A binder for this site on large ribosomal subunit protein uL23, from the Patescibacteria group, faced a mixed chemical problem. The surface combined an exposed strand edge, hydrophobic side chains and many lysines and arginines, and any polar group stripped of water would need a new partner.

Target sequence: MNSVLKKPILTEKTMQLASRGVFTFEVDAQADKRRIAGSVAGMYKVSVREVRTVIMHGKSRRTGKRRSVIRKPDWKKAFVRLADGQTIDAFQIGQADEKK

Starting minibinder, 93 residues: GEYILFDADGEMSVYLVEENGKYYATLKEDDNNEVKVYLSEKSEEEAEQALEELADIIMLALEEVEFDSGYAAILLSTYPELRDPIEEYLEEQ

Here is the predicted structure of the unmutated complex.
């Protein structure tokens, strides 16, 4: 879709975050918080209150005098807080027909 | 150092580090703010899963506390065995 948002990250912990209004995505490692917020708001038609990011660096090894560092490409995990009451469908499995 | 300050405008870096068969996460907010957290000694794959989970646990913890940069870092330093103590502490708040 766009080069900023790669995919939602769905794990037990990120579903817990979603219940607190925070939605987790893998994003372009070069995307800043403003670009991430705009992309989420535009794609999901939501209001973003805050974005936190974590750069997940690849493995590095430090054993004795060996200087070899083995590393997967860096990637970025974004934690996006929405305005109260807003949600993103990818994090709401099986609840589209609820509420009535 | 022994703890890391979490800044609302900052960006945390997380590294998987292996030292003598033990795997650690290094959490870094800036050049002078870095902490190392034990993850596993079983396997690299298990350590990678723990690393990703640790990042999520930290974000959950930050949702439960008012953001005073020193406060968030102290929480991580208080519970070096990680996941269960941090989750249990947050659930009590």
């Amino acid at each position: 879709m766009n080069s900023v948002l790669k995919k939602p990250i769905l794990t037990e912990k990120t579903m817990q975050l979603a219940s607190r209004g925070v939605f987790t995505f893998e994003v372009d490692a070069q995307a800043d918080k403003r670009r991430i917020a705009g992309s989420v708001a535009g794609m999901y038609k939501v209001s973003v209150r805050e974005v936190r990011t974590v750069i997940m660096h690849g493995k590095s090894r430090r054993t004795g005098k060996r200087r070899s560092v083995i590393r997967k490409p860096d990637w970025k995990k974004a934690f996006v807080r929405l305005a109260d009451g807003q949600t993103i469908d990818a994090f709401q499995i099986g609840q589209a027909d609820e509420k009535k | 150092g022994e703890y890391i300050l979490f800044d609302a405008d900052g960006e945390m870096s997380v590294y998987l580090v292996e030292e003598n068969g033990k795997y650690y996460a290094t959490l870094k907010e800036d050049d002078n703010n870095e902490v190392k957290v034990y993850l596993s000694e079983k396997s690299e794959e298990e350590a990678e899963q723990a690393l990703e989970e640790l990042a999520d646990i930290i974000m959950l913890a930050l949702e439960e506390v008012e953001f005073d940069s020193g406060y968030a870092a102290i929480l991580l330093s208080t519970y070096p065995e990680l996941r269960d103590p941090i989750e249990e502490y947050l659930e009590e708040q």

The binder's first strand paired with target residues Thr53 to His57, while its first helix lay across the neighbouring surface. All structures and outcomes here were computed predictions, untested by experiment. Every substitution was made in the binder, on the best design so far.

## Mutant 1: Glu18Arg, Glu52Asp, Glu63Gly

Binder Glu18 grazed target Ser60, Arg62 and Thr63, and Glu52 contacted target Met56, Trp75 and Lys77. Glu63 touched target Val22 and formed a salt bridge with Arg81. For this binder, the substitutions were predicted to hinder binding.

Arg18 remained peripheral, Asp52 paired with target Lys77 but gave up its packing, and Gly63 held nothing. Shortening the two helix side chains probably cost more than the new salt bridge repaid.

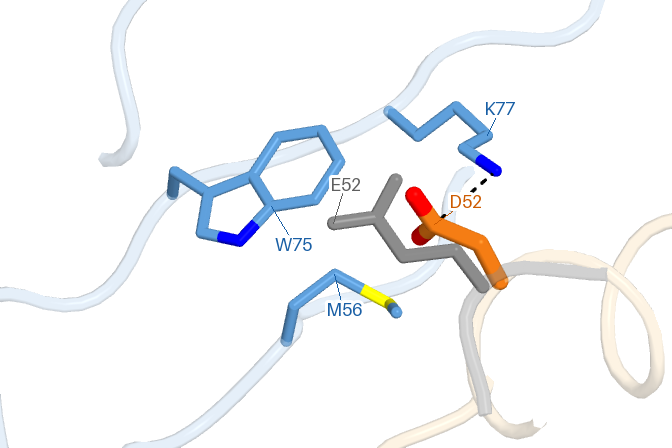
Glu52Asp beside target Met56, Trp75 and Lys77, with the old side chain gray, the new one orange and target residues blue. Here and below, any dashes link polar atoms that lie close in one sampled model; only those that persist from model to model count as bonds in the text.

## Mutant 2: Met12Tyr, Leu16Arg, Leu60Gln

Binder Met12 and Leu16 made backbone hydrogen bonds and rested on target Val54 and Lys59, respectively. Leu60 covered target Lys13, Gln16 and Leu17. In summary, the prediction was a large setback.

No reliable complex emerged. Making three hydrophobic contact residues more polar may have undermined both strand and helix.

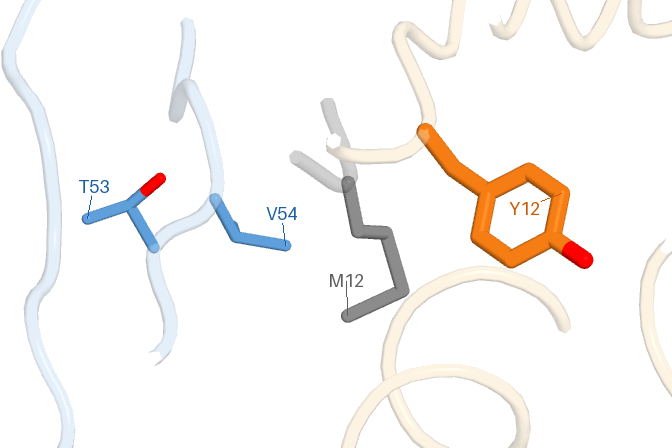
Met12Tyr with target Thr53 and Val54.

## Mutant 3: Glu11Pro, Met59Pro, Glu87Asn

Binder Glu11 engaged target Thr53, Ile55 and Lys76, while Met59 lay against target Leu17, Arg52 and Phe79. Glu87 had no lasting contact. Were the binder to take on these substitutions, the expected result would be a severe loss of binding.

The binder could not be placed with confidence. Proline lacks an amide hydrogen and restricts the backbone, so it plausibly disrupted the strand, the helix or both.

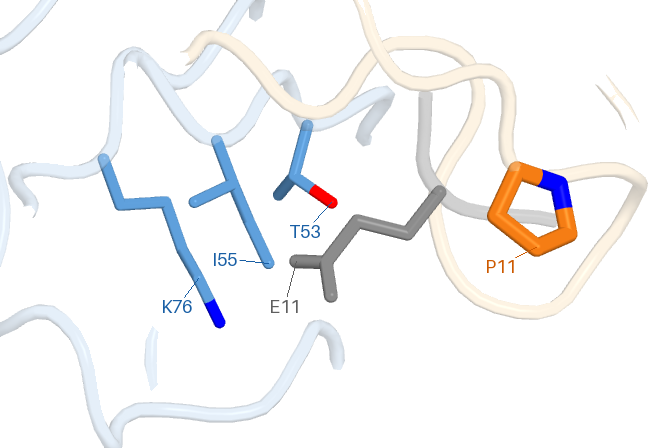
Glu11Pro, laid onto the earlier design's pose, with target Thr53, Ile55 and Lys76.

## Mutant 4: Gly10Ser, Val14Ala

The backbone of binder Gly10 bonded to target Lys33, and Val14 sat against target Val54 and Met56. I'd call this pair a predicted loser for binding.

Ser10 lost that bond, while Ala14 kept its strand pairing but left target Val54. Either reduced backbone freedom or reduced packing could have been responsible.

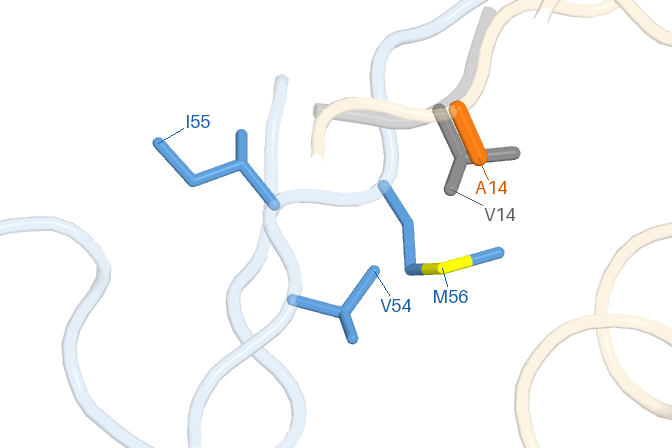
Val14Ala with target Val54, Ile55 and Met56.

## Mutant 5: Tyr15Asn, Glu64Ala

Binder Tyr15 packed against and hydrogen-bonded to target His57, and Glu64 paired with target Arg20. When it came to these substitutions, modelled binding got worse.

Asn15 still touched the histidine, but the hydrogen bond and the salt bridge were gone. New contacts elsewhere apparently did not compensate.

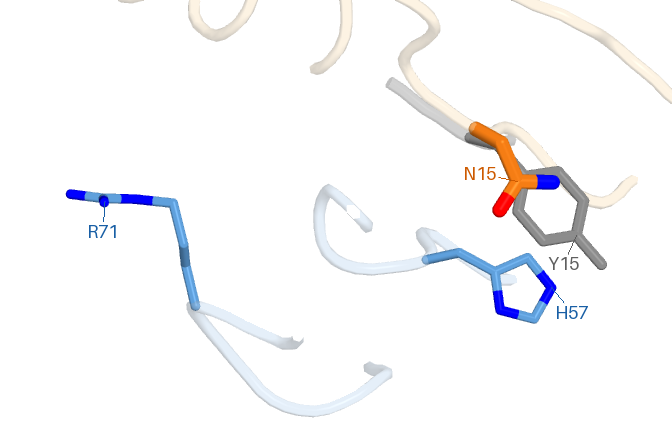
Tyr15Asn with target His57 and Arg71.

## Mutant 6: Glu53Tyr, Ala55Met

Binder Glu53 formed a salt bridge with target Lys13, and Ala55 brushed target Val54, Met56 and Phe79. This mutant was predicted to bind far less tightly than the best design so far.

Its position on the target was uncertain. Lost charge pairing and crowding by larger side chains were both possible causes.

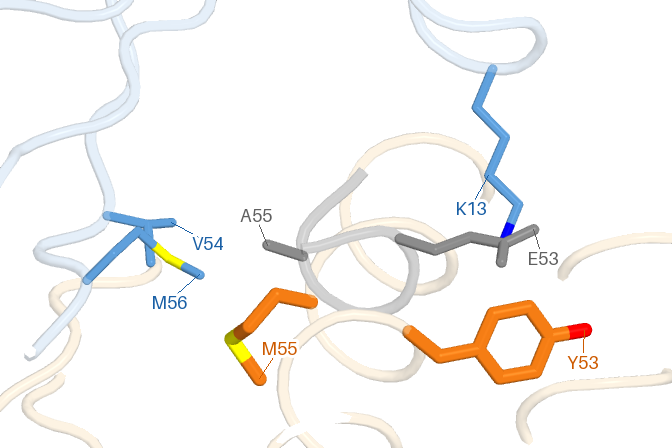
Ala55Met and Glu53Tyr with target Lys13, Val54 and Met56.

## Mutant 7: Gly10Ala, Met59Leu

Binder Gly10 bonded to target Lys33, and Met59 nestled among target Leu17, Arg52 and Phe79. For this binder, the pair greatly hindered predicted binding.

No dependable arrangement was found. Even conservative substitutions alter shape: alanine might have constrained the start of the strand, or branched leucine might have fitted poorly where flexible methionine had lain.

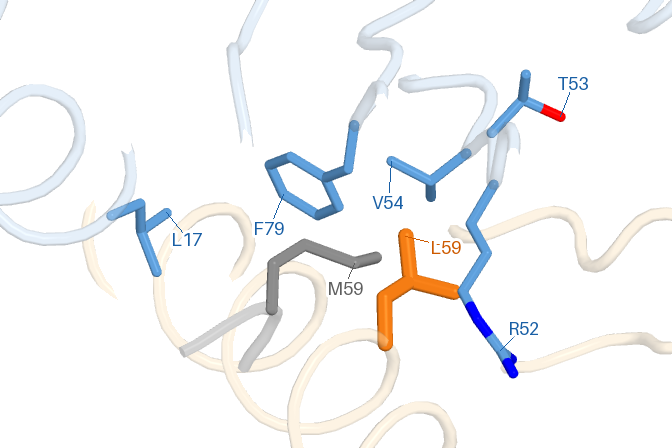
Met59Leu with target Leu17, Arg52, Val54 and Phe79.

## Mutant 8: Tyr15Glu, Asp56Phe

Binder Tyr15 bonded to target His57, while Asp56 touched target Lys13 and paired with Lys77. The computed result, in short, was a major setback.

Glu15 kept only its packing. Phe56 spread over target Lys13, Thr14, Leu17 and Phe79 but forfeited the salt bridge. The added hydrophobic contact seemingly could not replace the lost polar interactions.

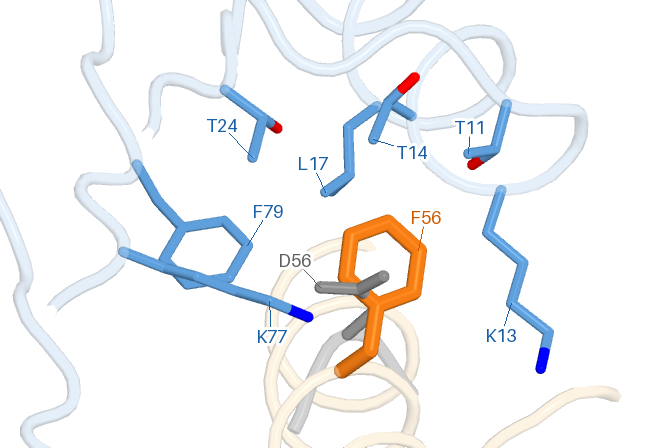
Asp56Phe with target Lys13, Thr14, Leu17, Lys77 and Phe79.

## Mutant 9: Glu63Lys

Binder Glu63 lay against target Val22 and paired with Arg81. Were the binder to adopt lysine here, a large loss of binding would be expected.

The complex could no longer be modelled confidently. This lone charge reversal probably turned attraction to the arginine into repulsion, and it agreed with the decline of mutant 1, which also lacked this acid.

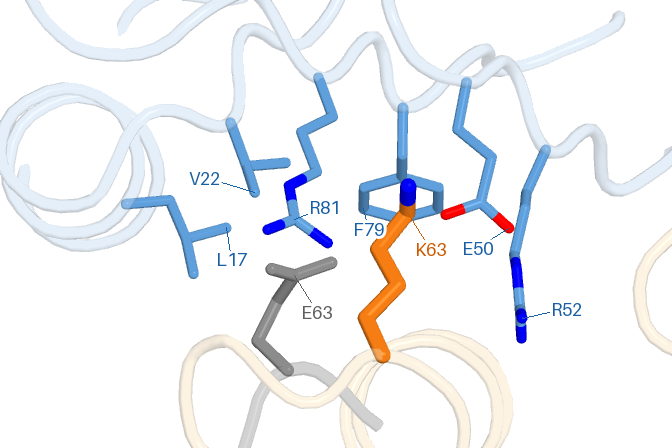
Glu63Lys with target Val22, Arg52 and Arg81.

## Mutant 10: Val14Ala

Binder Val14 packed against target Val54 and Met56, with backbone bonds to Ile55 and His57. I'd call Val14Ala alone neutral for predicted binding.

Ala14 lost the packing but kept the backbone bonds, which apparently sufficed. The decline of mutant 4 therefore pointed to Gly10Ser, alone or in combination.

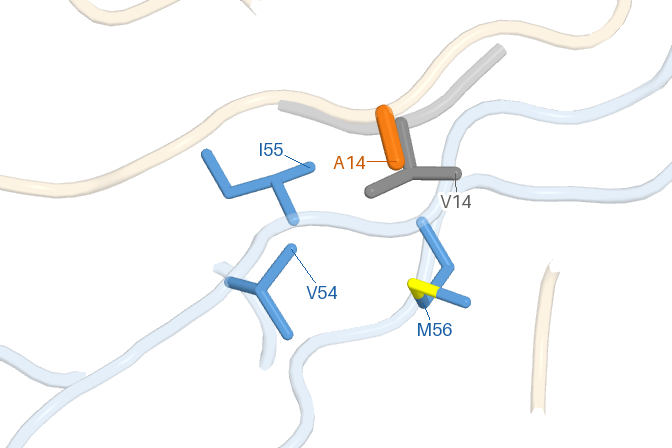
Val14Ala with target Val54, Ile55 and Met56.

## Mutant 11: Ile57Leu, Thr78Arg

Binder Ile57 leaned on target Lys13, while Thr78, in the second helix, had no stable contact. When it came to this pair, predicted binding got better, and both substitutions were carried forward.

Leu57 touched the same lysine, and Arg78 found no partner. Farther away, binder Glu18 and Glu19 gained salt bridges to target Lys59 and Arg62. A small repositioning may have helped, but the local contacts did not explain the gain.

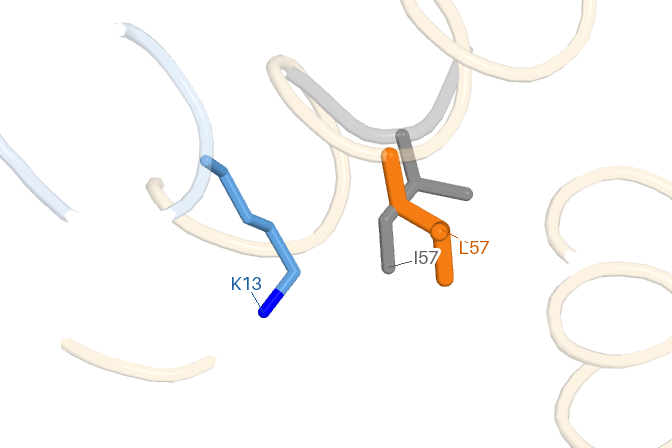
Ile57Leu with target Lys13.

## Mutant 12: Ser13Trp, Val14Gly, Glu48Asp

Binder Ser13 skimmed target Ile55 and His57, Val14 covered target Val54 and Met56, and Glu48 paired with target Lys72. This mutant was computed to bind much less tightly than the best design so far.

It yielded no trustworthy complex. Since alanine had been tolerated at binder position 14, lost packing alone seemed insufficient. Glycine may have loosened the strand, tryptophan may have crowded it, or aspartate may have fallen short of the lysine.

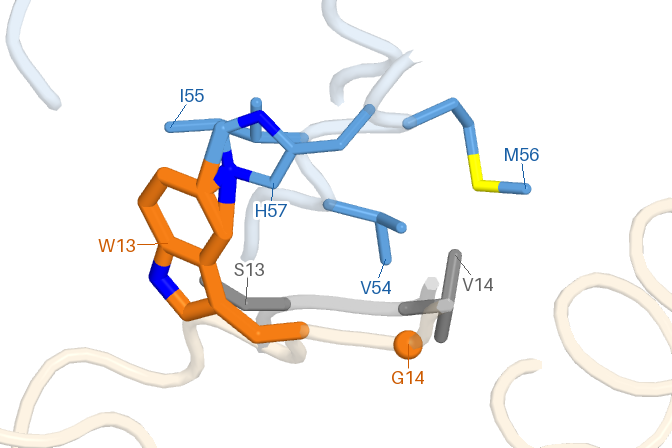
Val14Gly and Ser13Trp with target Val54, Ile55, Met56 and His57.

## Mutant 13: Glu19Ile, Ala55Met

Binder Glu19 paired with target Arg62, and Ala55 lightly touched target Val54, Met56 and Phe79. For this binder, the substitutions were modelled as binding-neutral, and neither was kept.

Met55 packed against target Val54 and Met56, perhaps offsetting the salt bridges lost at binder positions 18 and 19. Methionine could thus fit, at least here, which cast suspicion on Glu53Tyr in mutant 6.

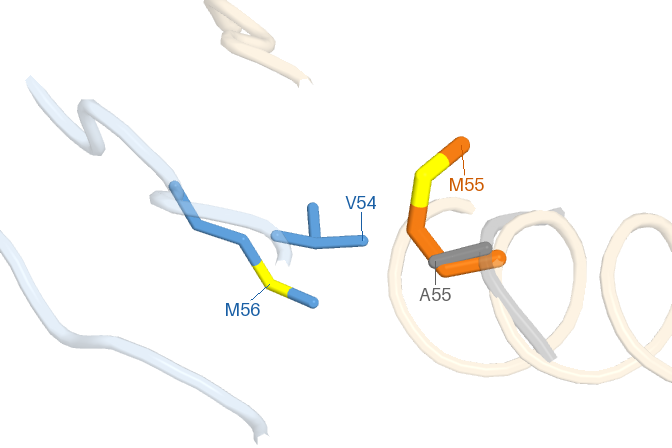
Ala55Met with target Val54 and Met56.

## Mutant 14: Ser13Thr, Val14Met, Leu51Met

Binder Ser13 grazed target Ile55 and His57, Val14 lay on target Val54 and Met56, and Leu51 just reached target His57. The prediction, in summary, was an improvement, and all three were retained.

Thr13 now packed against target Ile55, Met14 stayed on target Val54, and Met51 remained marginal. Binder Gly10 and Leu16 gained backbone bonds to target Thr53 and His57. Threonine favors strands, so better pairing was a plausible cause, though no substitution could be credited individually.

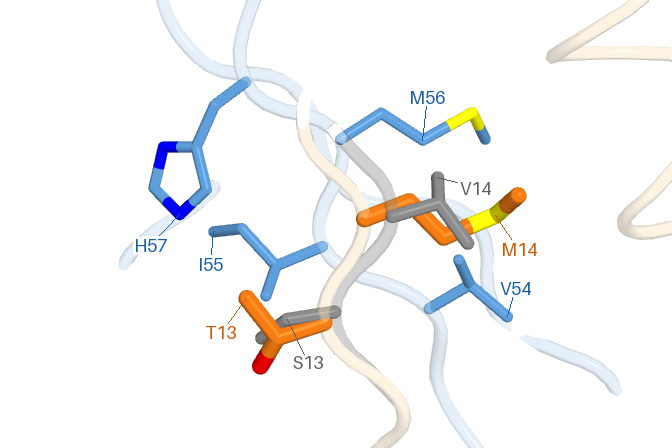
Val14Met and Ser13Thr with target Val54, Ile55, Met56 and His57.

## Mutant 15: Ala55Ser

Binder Ala55 by now rested against target Val54. Were the binder to take on serine, the predicted result would be improved binding, so the substitution was kept.

Ser55 preserved the packing and added a hydrogen bond to target Lys77. Its hydroxyl probably helped by giving the lysine another partner with little extra bulk.

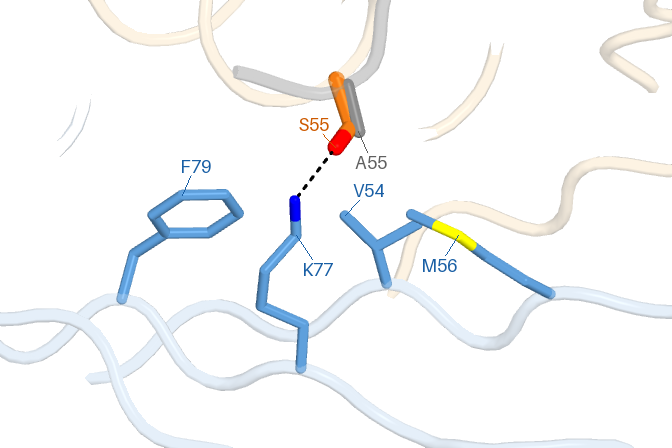
Ala55Ser with target Val54, Met56, Lys77 and Phe79.

## Mutant 16: Gly10Asn, Thr13Ser, Met14Val

Binder Gly10 shared a backbone bond with target Thr53, while Thr13 and Met14 touched target Ile55 and Val54, respectively. I'd call this set a loser for modelled binding.

Asn10 bonded to target Lys33 instead, Ser13 bonded to target His57, and Val14 regained target Met56. The backbone bonds gained in mutant 14 disappeared, again suggesting that strand pairing mattered.

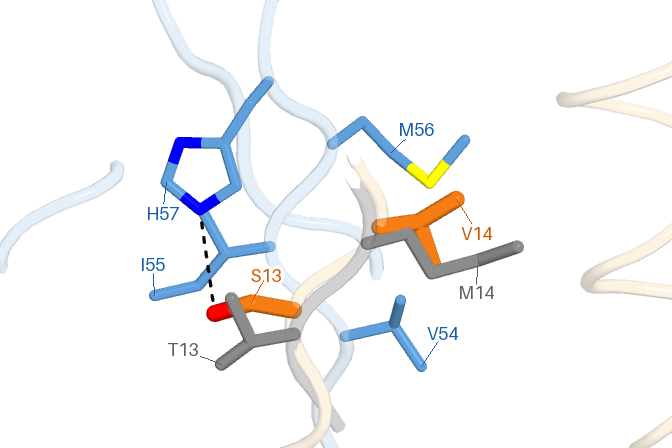
Met14Val and Thr13Ser with target Val54, Ile55, Met56 and His57.

## Mutant 17: Asp84Glu

Binder Asp84, in the third helix, made no persistent target contact. With Asp84Glu, predicted binding stayed about where it was, and the substitution was dropped.

Glu84 likewise had no partner, which probably explained the result, although binder Glu64 regained its salt bridge to target Arg20.

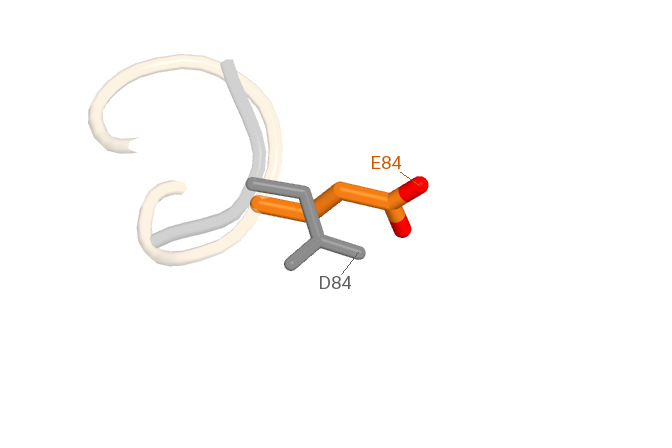
Asp84Glu, with no target residue near enough to draw.

## Mutant 18: Glu53Asp

Binder Glu53 packed against target Lys13 and formed a salt bridge with it. This mutant was predicted to bind about as tightly as the best design so far and was not adopted.

Aspartate kept both interactions, suggesting that charge mattered more than length here.

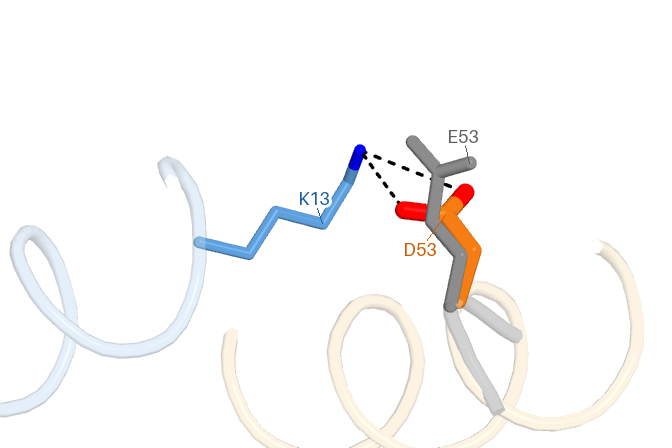
Glu53Asp with target Lys13.

## The final design and its lessons

The best design overall was mutant 15, which carried Ser13Thr, Val14Met, Leu51Met, Ala55Ser, Ile57Leu and Thr78Arg. Its interface was confidently modelled, and its predicted binding was far better than that of the start.

Final sequence: GEYILFDADGEMTMYLVEENGKYYATLKEDDNNEVKVYLSEKSEEEAEQAMEELSDLIMLALEEVEFDSGYAAILLSRYPELRDPIEEYLEEQ

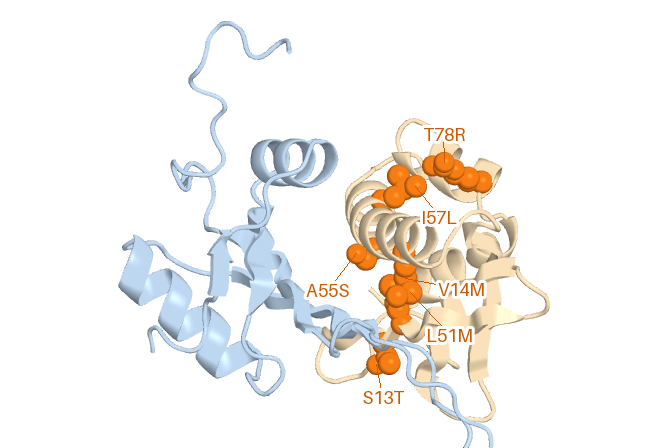
The whole final complex, with the target pale blue, the binder pale orange and side chains that differ from the start as orange spheres.

The predictions favored a binder strand, positions 10 to 16, paired along target Thr53 to His57. Its best version had glycine at 10, glutamate at 11, methionines at 12 and 14, threonine at 13, tyrosine at 15 and leucine at 16, although most were tested only in combination.

On the binder helix, they favored acids at 53, 56 and 63, facing target Lys13, Lys77 and Arg81, respectively, and a small hydroxyl at 55 for target Lys77. Between the acids, hydrophobic binder Met59 and Leu60 covered the patch around target Leu17.

The clearest thing to avoid was a positive charge at binder position 63. With less certainty, the predictions also disfavored replacing binder Gly10, putting proline or glycine within the contacting strand or helix, making the hydrophobic contacts polar, and trading the helix's salt bridges for aromatic bulk.